# Fitting a minibinder to the helical face of an Hpt domain

How do you grip a protein surface where oily side chains lie among charged ones? Covering leucine and phenylalanine releases water, which is favorable, but covering glutamate or arginine is costly unless a partner takes the water's place. That is the problem posed by our site, a helical face of an Hpt domain-containing protein from Paracoccaceae.

Here is the target: MADIIAFRSNEVPKLNYDEIHILLSELGTQQGLRVFERVLFEVSDKLCQLEMAIYEKDMQNARRIAGSLKTLCPQVGLDSVCGVACQLIEVIDSGDLAIMPVICQRMVCLGEASLFQLAELPRVLADQ

And here is the starting design, a 77-residue minibinder: MSKEEYKKIKKKIKKILEEKKDENPEATEEVLEEEFGEEDDDELSEDELSAIIFNGLTALPRIFGMSFRELYRLLMN

Every structure we discuss is a prediction, and every verdict on binding is computed from those structures rather than measured. Each mutant is built on the running best and compared with it.

## 1. S67Y and Y72K

We begin with S67Y and Y72K, and the mutant is predicted to bind far more weakly. The binder's Ser67, in a loop, only grazes the target's Glu112. Tyr72, on helix 4, lies against the target's Phe41, Ser44 and Asp45 and hydrogen-bonds to that aspartate. Lysine might pair with Asp45, but it offers no ring to Phe41. The mutant cannot be placed reliably, and either mutation could be responsible.

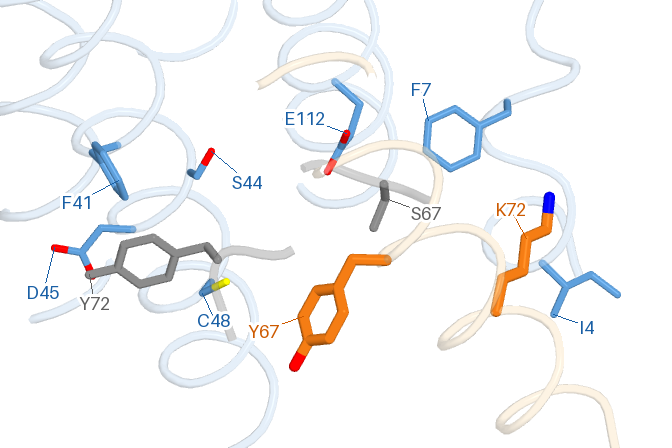
Y72K and S67Y laid onto the earlier pose near the target's Phe41, Asp45 and Glu112, with old side chains gray, new ones orange and target residues blue. In every panel, a dashed line is a polar contact in that particular model; the discussion ignores those that don't recur across predictions.

## 2. D47E and Y72I

For D47E with Y72I, the predicted effect is strongly negative. Asp47, on the binder's helix 3, forms a salt bridge with the target's Arg34, and glutamate keeps that charge. Isoleucine is the more drastic substitution, giving up both the flat ring and the hydroxyl of Tyr72. I suspect that loss, although no dependable complex emerges to show it.

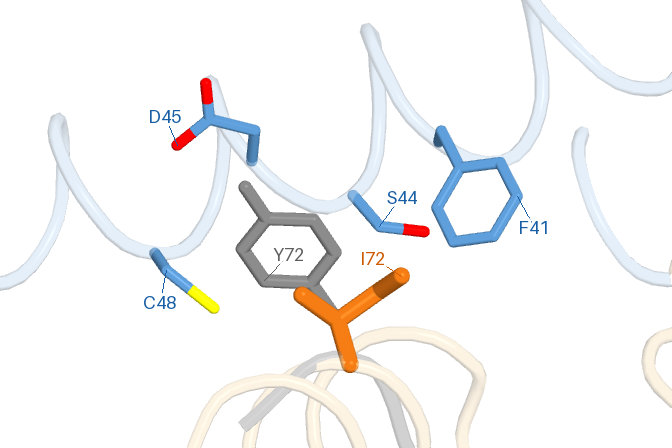
Y72I laid onto the earlier pose, with the target's Phe41, Ser44, Asp45 and Cys48.

## 3. S50E and I53Y

Together, S50E and I53Y are predicted to impair binding severely. Both sit on binder helix 3, where Ser50 hydrogen-bonds to the target's Glu37 and Ile53 brushes Glu37 and Phe41. Glutamate would put a negative charge beside another, and tyrosine may crowd its neighbors. Both are plausible costs, but the mutant's placement is too uncertain to separate them.

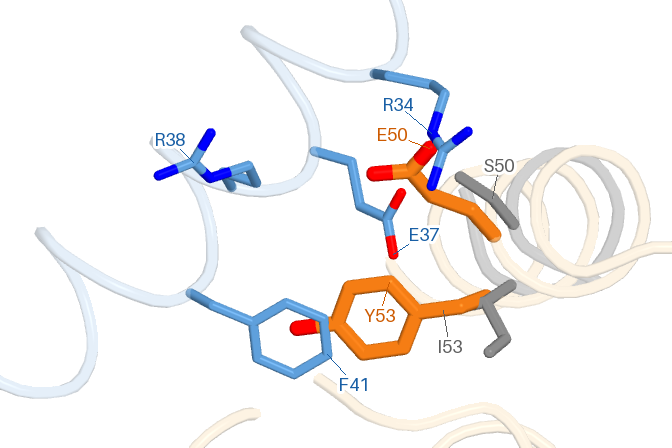
S50E and I53Y laid onto the earlier pose, with the target's Arg34, Glu37, Arg38 and Phe41.

## 4. F68L and L75K

The mutant carrying F68L and L75K is predicted to bind much more weakly. On binder helix 4, Phe68 nestles among the target's Leu40, Leu115 and Phe116 while making a backbone hydrogen bond to Glu112, and Leu75 rests on Phe41. Leucine would fill less space than phenylalanine, and lysine brings a charge to an oily contact. No clear binding mode remains, perhaps because both hydrophobic contacts suffer.

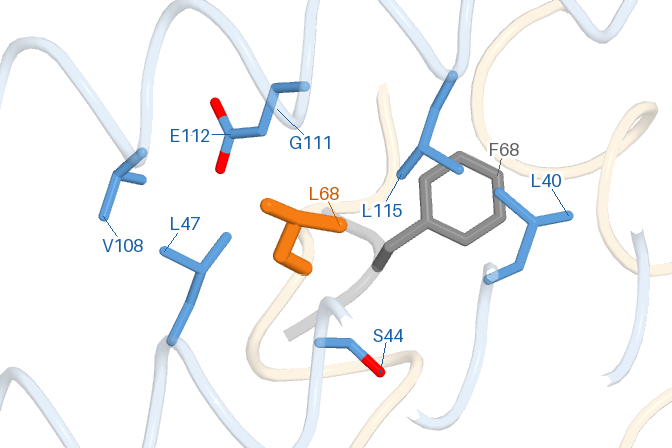
F68L, with target residues including Leu40, Glu112 and Leu115.

## 5. F54A

Now take F54A alone, whose predicted effect is large and negative. From helix 3, the binder's Phe54 reaches the target's Leu33, Phe36, Glu37, Leu40 and Pro122. Alanine cuts that side chain back to a methyl group, and the mutant no longer docks convincingly. With nothing else changed, we can infer that this ring anchors the binder in a largely hydrophobic pocket.

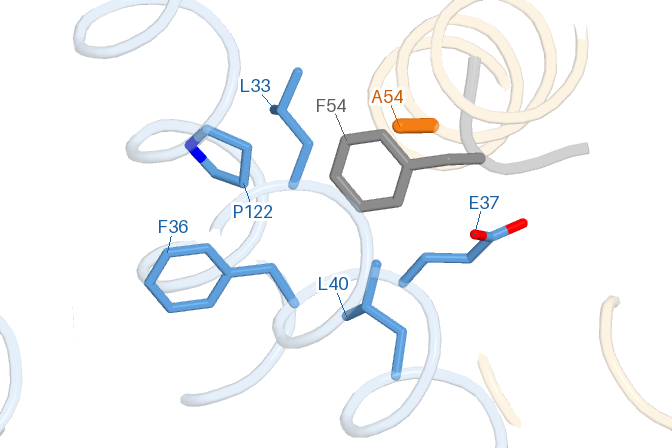
F54A, with the target's Leu33, Phe36, Glu37, Leu40 and Pro122.

## 6. I9L and T58N

Pairing I9L with T58N is predicted to impair binding greatly. The binder's Ile9, on helix 1, touches the target's Phe41, and Thr58, on helix 3, touches Ala119. Leucine stays oily but moves the branch point, while asparagine trades threonine's methyl and hydroxyl for an amide that may suit alanine poorly. The modelled complex is unreliable, so the cause stays open.

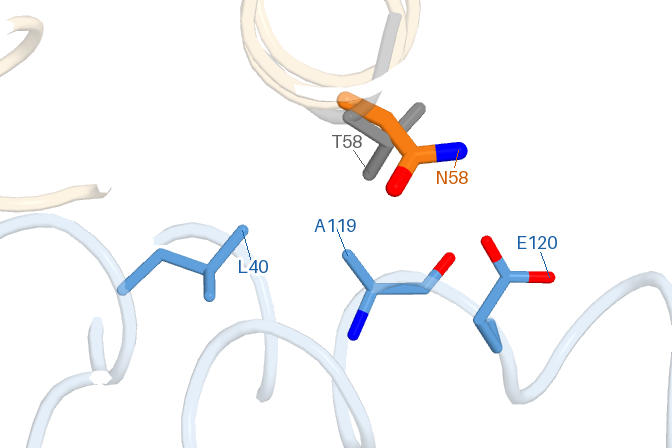
T58N laid onto the earlier pose, with the target's Leu40, Ala119 and Glu120.

## 7. E46F and S67N

With E46F and S67N, the predicted effect is sharply negative. The binder's Glu46, on helix 3, has only a glancing contact with the target's Arg34, as Ser67 does with Glu112. Phenylalanine removes a negative charge near that arginine, and asparagine could disturb the loop. Still, such light contacts hardly explain why the mutant finds no definite fit, and the starting design remains the running best.

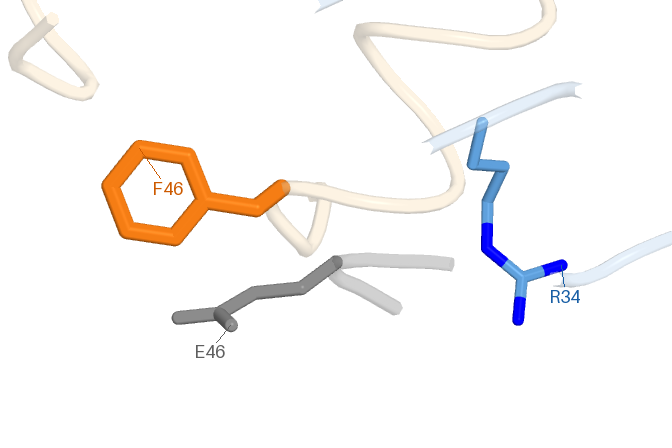
E46F, with the target's Arg34.

## 8. Y6R

The mutant with Y6R is predicted to bind more tightly. On binder helix 1, Tyr6 merely skims the target's Arg34 and Glu37. Arginine forms a salt bridge with Glu37, and the binder's Met1 also gains contact with that glutamate. A long, positive side chain seems to reach a charge that tyrosine makes little use of. We carry Y6R forward in the running best.

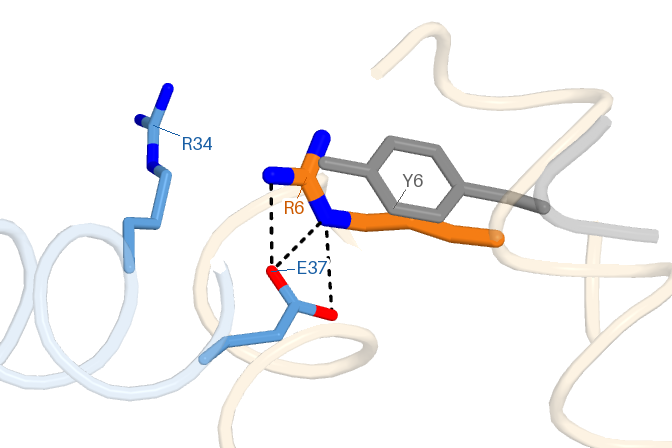
Y6R, with the target's Arg34 and Glu37.

## 9. D47E and N77Q

Combining D47E with N77Q is predicted to improve binding. In the running best, the binder's Asp47 touches the target's Gln30 and forms its salt bridge with Arg34. Glutamate, a methylene longer, keeps both and also lies against Arg34. Residue 77, at the binder's tail, makes no lasting contact as either asparagine or glutamine. The extra reach at 47 is thus the likelier explanation, though it is not tested alone. Both mutations join the running best.

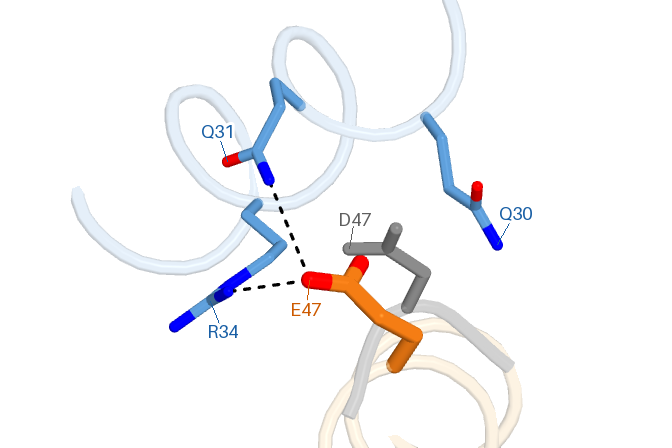
D47E, with the target's Gln30, Gln31 and Arg34.

## 10. E47R

At the same position, E47R has a strongly negative predicted effect. The binder's new arginine still touches the target's Gln30 and even hydrogen-bonds to it, but the salt bridge and the packing with Arg34 disappear. Apparently the hydrogen bond cannot make up for them. Since aspartate and glutamate both pair with Arg34, negative charge looks like the essential property here, and Glu47 stays.

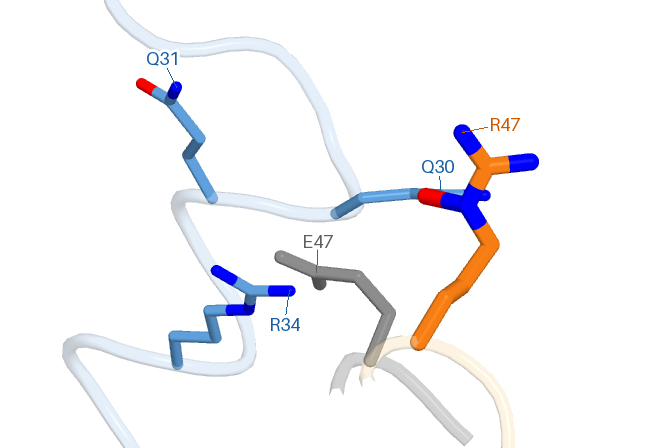
E47R, with the target's Gln30, Gln31 and Arg34.

## 11. E4K

E4K leaves predicted binding essentially unchanged. This position on binder helix 1 has no persistent contact with the target as either glutamate or lysine, so reversing the charge neither makes nor breaks a direct interaction. The running best keeps Glu4.

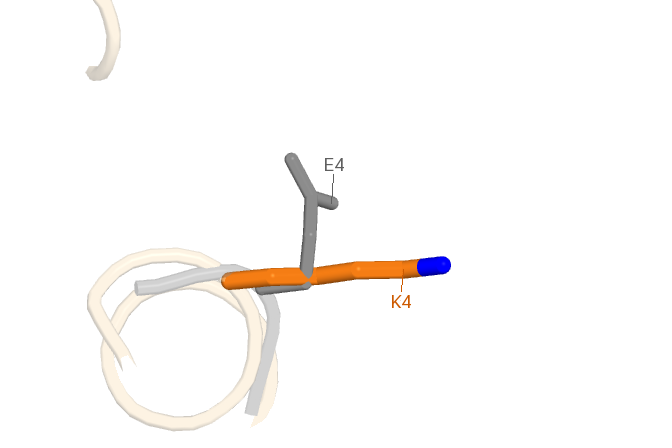
E4K, with no target residue near enough to be drawn.

## 12. E46W

With E46W, the mutant is predicted to bind far more weakly. In the running best, the binder's Glu46 now forms a salt bridge with the target's Arg34. Tryptophan is bulky and uncharged, and the mutant has no trustworthy position on the target. Recall that phenylalanine here also fared poorly, albeit with a second mutation. Both results fit a preference for an acid over an aromatic ring beside Arg34.

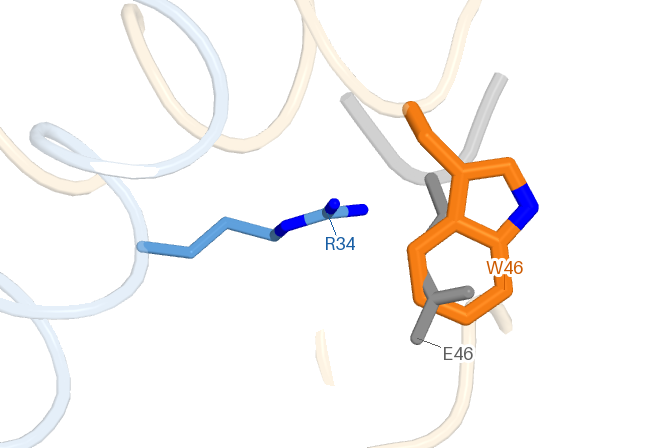
E46W, with the target's Arg34.

## 13. R69N and Y72N

R69N and Y72N together are predicted to impair binding heavily. On binder helix 4, Arg69 stretches along the target's Leu47, Cys48 and Val108, forms salt bridges with Glu51 and Glu112, and makes a backbone hydrogen bond to Glu112. Tyr72 still covers Phe41, Ser44 and Asp45. Short, neutral asparagines supply neither the charge nor the ring, which probably explains why no well-defined complex appears. We cannot divide the loss between them.

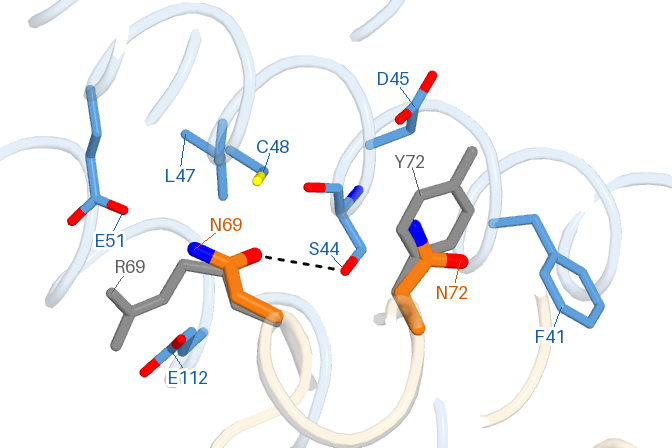
R69N and Y72N, with target residues including Phe41, Asp45, Glu51 and Glu112.

## 14. P61V and R62Q

For P61V with R62Q, both on binder helix 3, the predicted effect is positive. Valine keeps proline's contact with the target's Phe116, and glutamine settles against that ring where arginine only brushed it. Nearby, the binder's Thr58 also reaches Phe116, Phe54 reaches Ala119, and Asn55 hydrogen-bonds to Arg123. In exchange, Ile53 leaves the target's Glu37, and Leu57 leaves Leu40 and Phe41.

Why might the helix settle differently? Valine restores the backbone hydrogen-bond donor that proline lacks, and glutamine removes a positive charge that, in the starting design, sits close to the target's Arg123. Either could matter, and both mutations enter the running best.

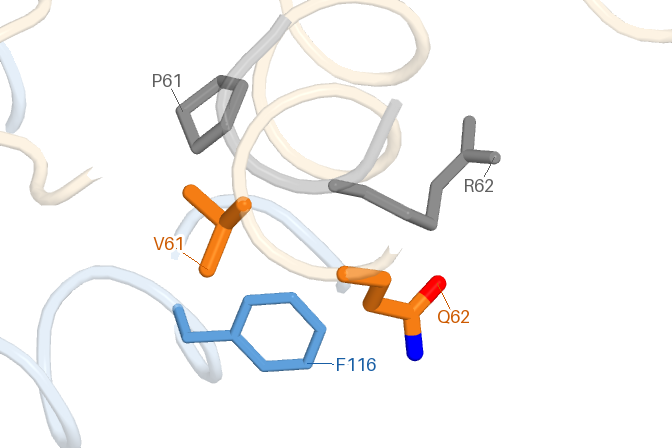
R62Q and P61V, with the target's Phe116.

## 15. M1A and R73L

The mutant with M1A and R73L is predicted to bind much more weakly. Met1, at the binder's N-terminus, lies over the target's Glu37 and Phe41. Arg73, on helix 4, touches Cys48 and forms a salt bridge with Glu51. Alanine gives up reach and leucine gives up charge, and either loss could leave the mutant's docking as uncertain as it is.

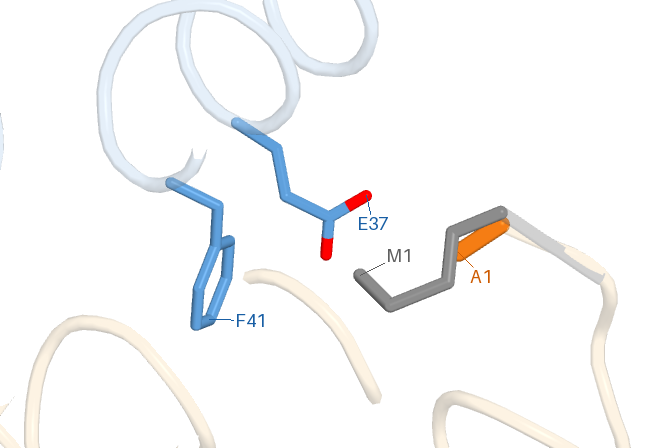
M1A laid onto the earlier pose, with the target's Glu37 and Phe41.

## 16. E4K

We return to E4K, now on a binder carrying Val61 and Gln62, and it is predicted to impair binding greatly. Residue 4 again makes no sustained contact. Elsewhere, the binder's Asn55 loses its hydrogen bond to the target's Arg123 and Thr58 leaves Phe116, while Leu57 regains Phe41. This partly undoes the rearrangement in mutant 14, but the contacts do not tell us why. A mutation that looks neutral in one background need not be neutral in another, and we keep Glu4.

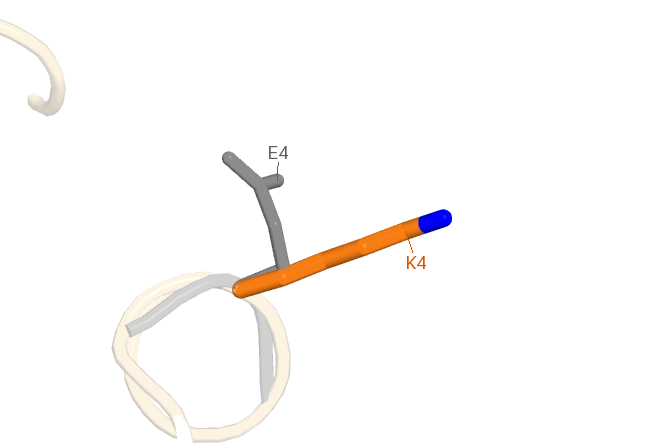
E4K, with the old binder laid onto the new pose and no target residue near enough to be drawn.

## What this target wants

The best design overall is mutant 14, carrying Y6R, D47E, P61V, R62Q and N77Q. Its modelled interface is confident, and it is predicted to bind far more tightly than the starting design.

Here is its sequence: MSKEERKKIKKKIKKILEEKKDENPEATEEVLEEEFGEEDDDELSEEELSAIIFNGLTALVQIFGMSFRELYRLLMQ

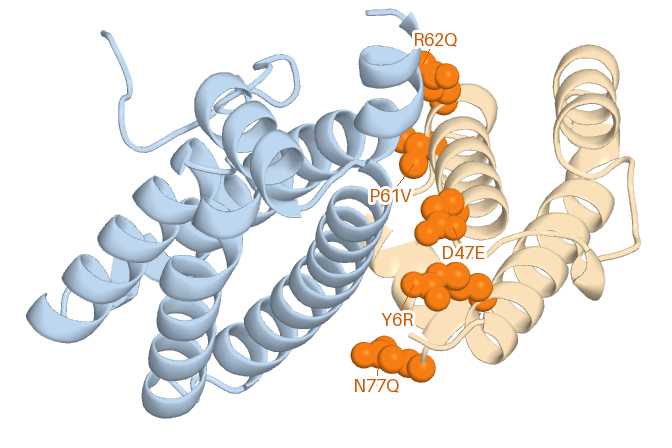
The whole final complex, with the target pale blue, the binder pale orange and side chains that differ from the start as orange spheres.

The predictions favor a hydrophobic center supplied by binder helices 3 and 4. Keep a large ring at 54 for the pocket around the target's Phe36 and Leu40. Phe68, against the target's Leu115 and Phe116, and Tyr72, against Phe41, also look worth keeping, though they are only changed in pairs. Valine at 61 and glutamine at 62 are favored together beside the target's Phe116.

Around that center, the predictions favor matched charges: acids at binder positions 46 and 47 for the target's Arg34, and arginine at 6 for Glu37. On weaker evidence, they favor keeping Ser50 for the target's Glu37, Arg69 for Glu51 and Glu112, and Arg73 for Glu51. They argue against shrinking the aromatic anchors, putting a ring at 46 or reversing the charge at 47, and against assuming that a position outside the interface is free to change.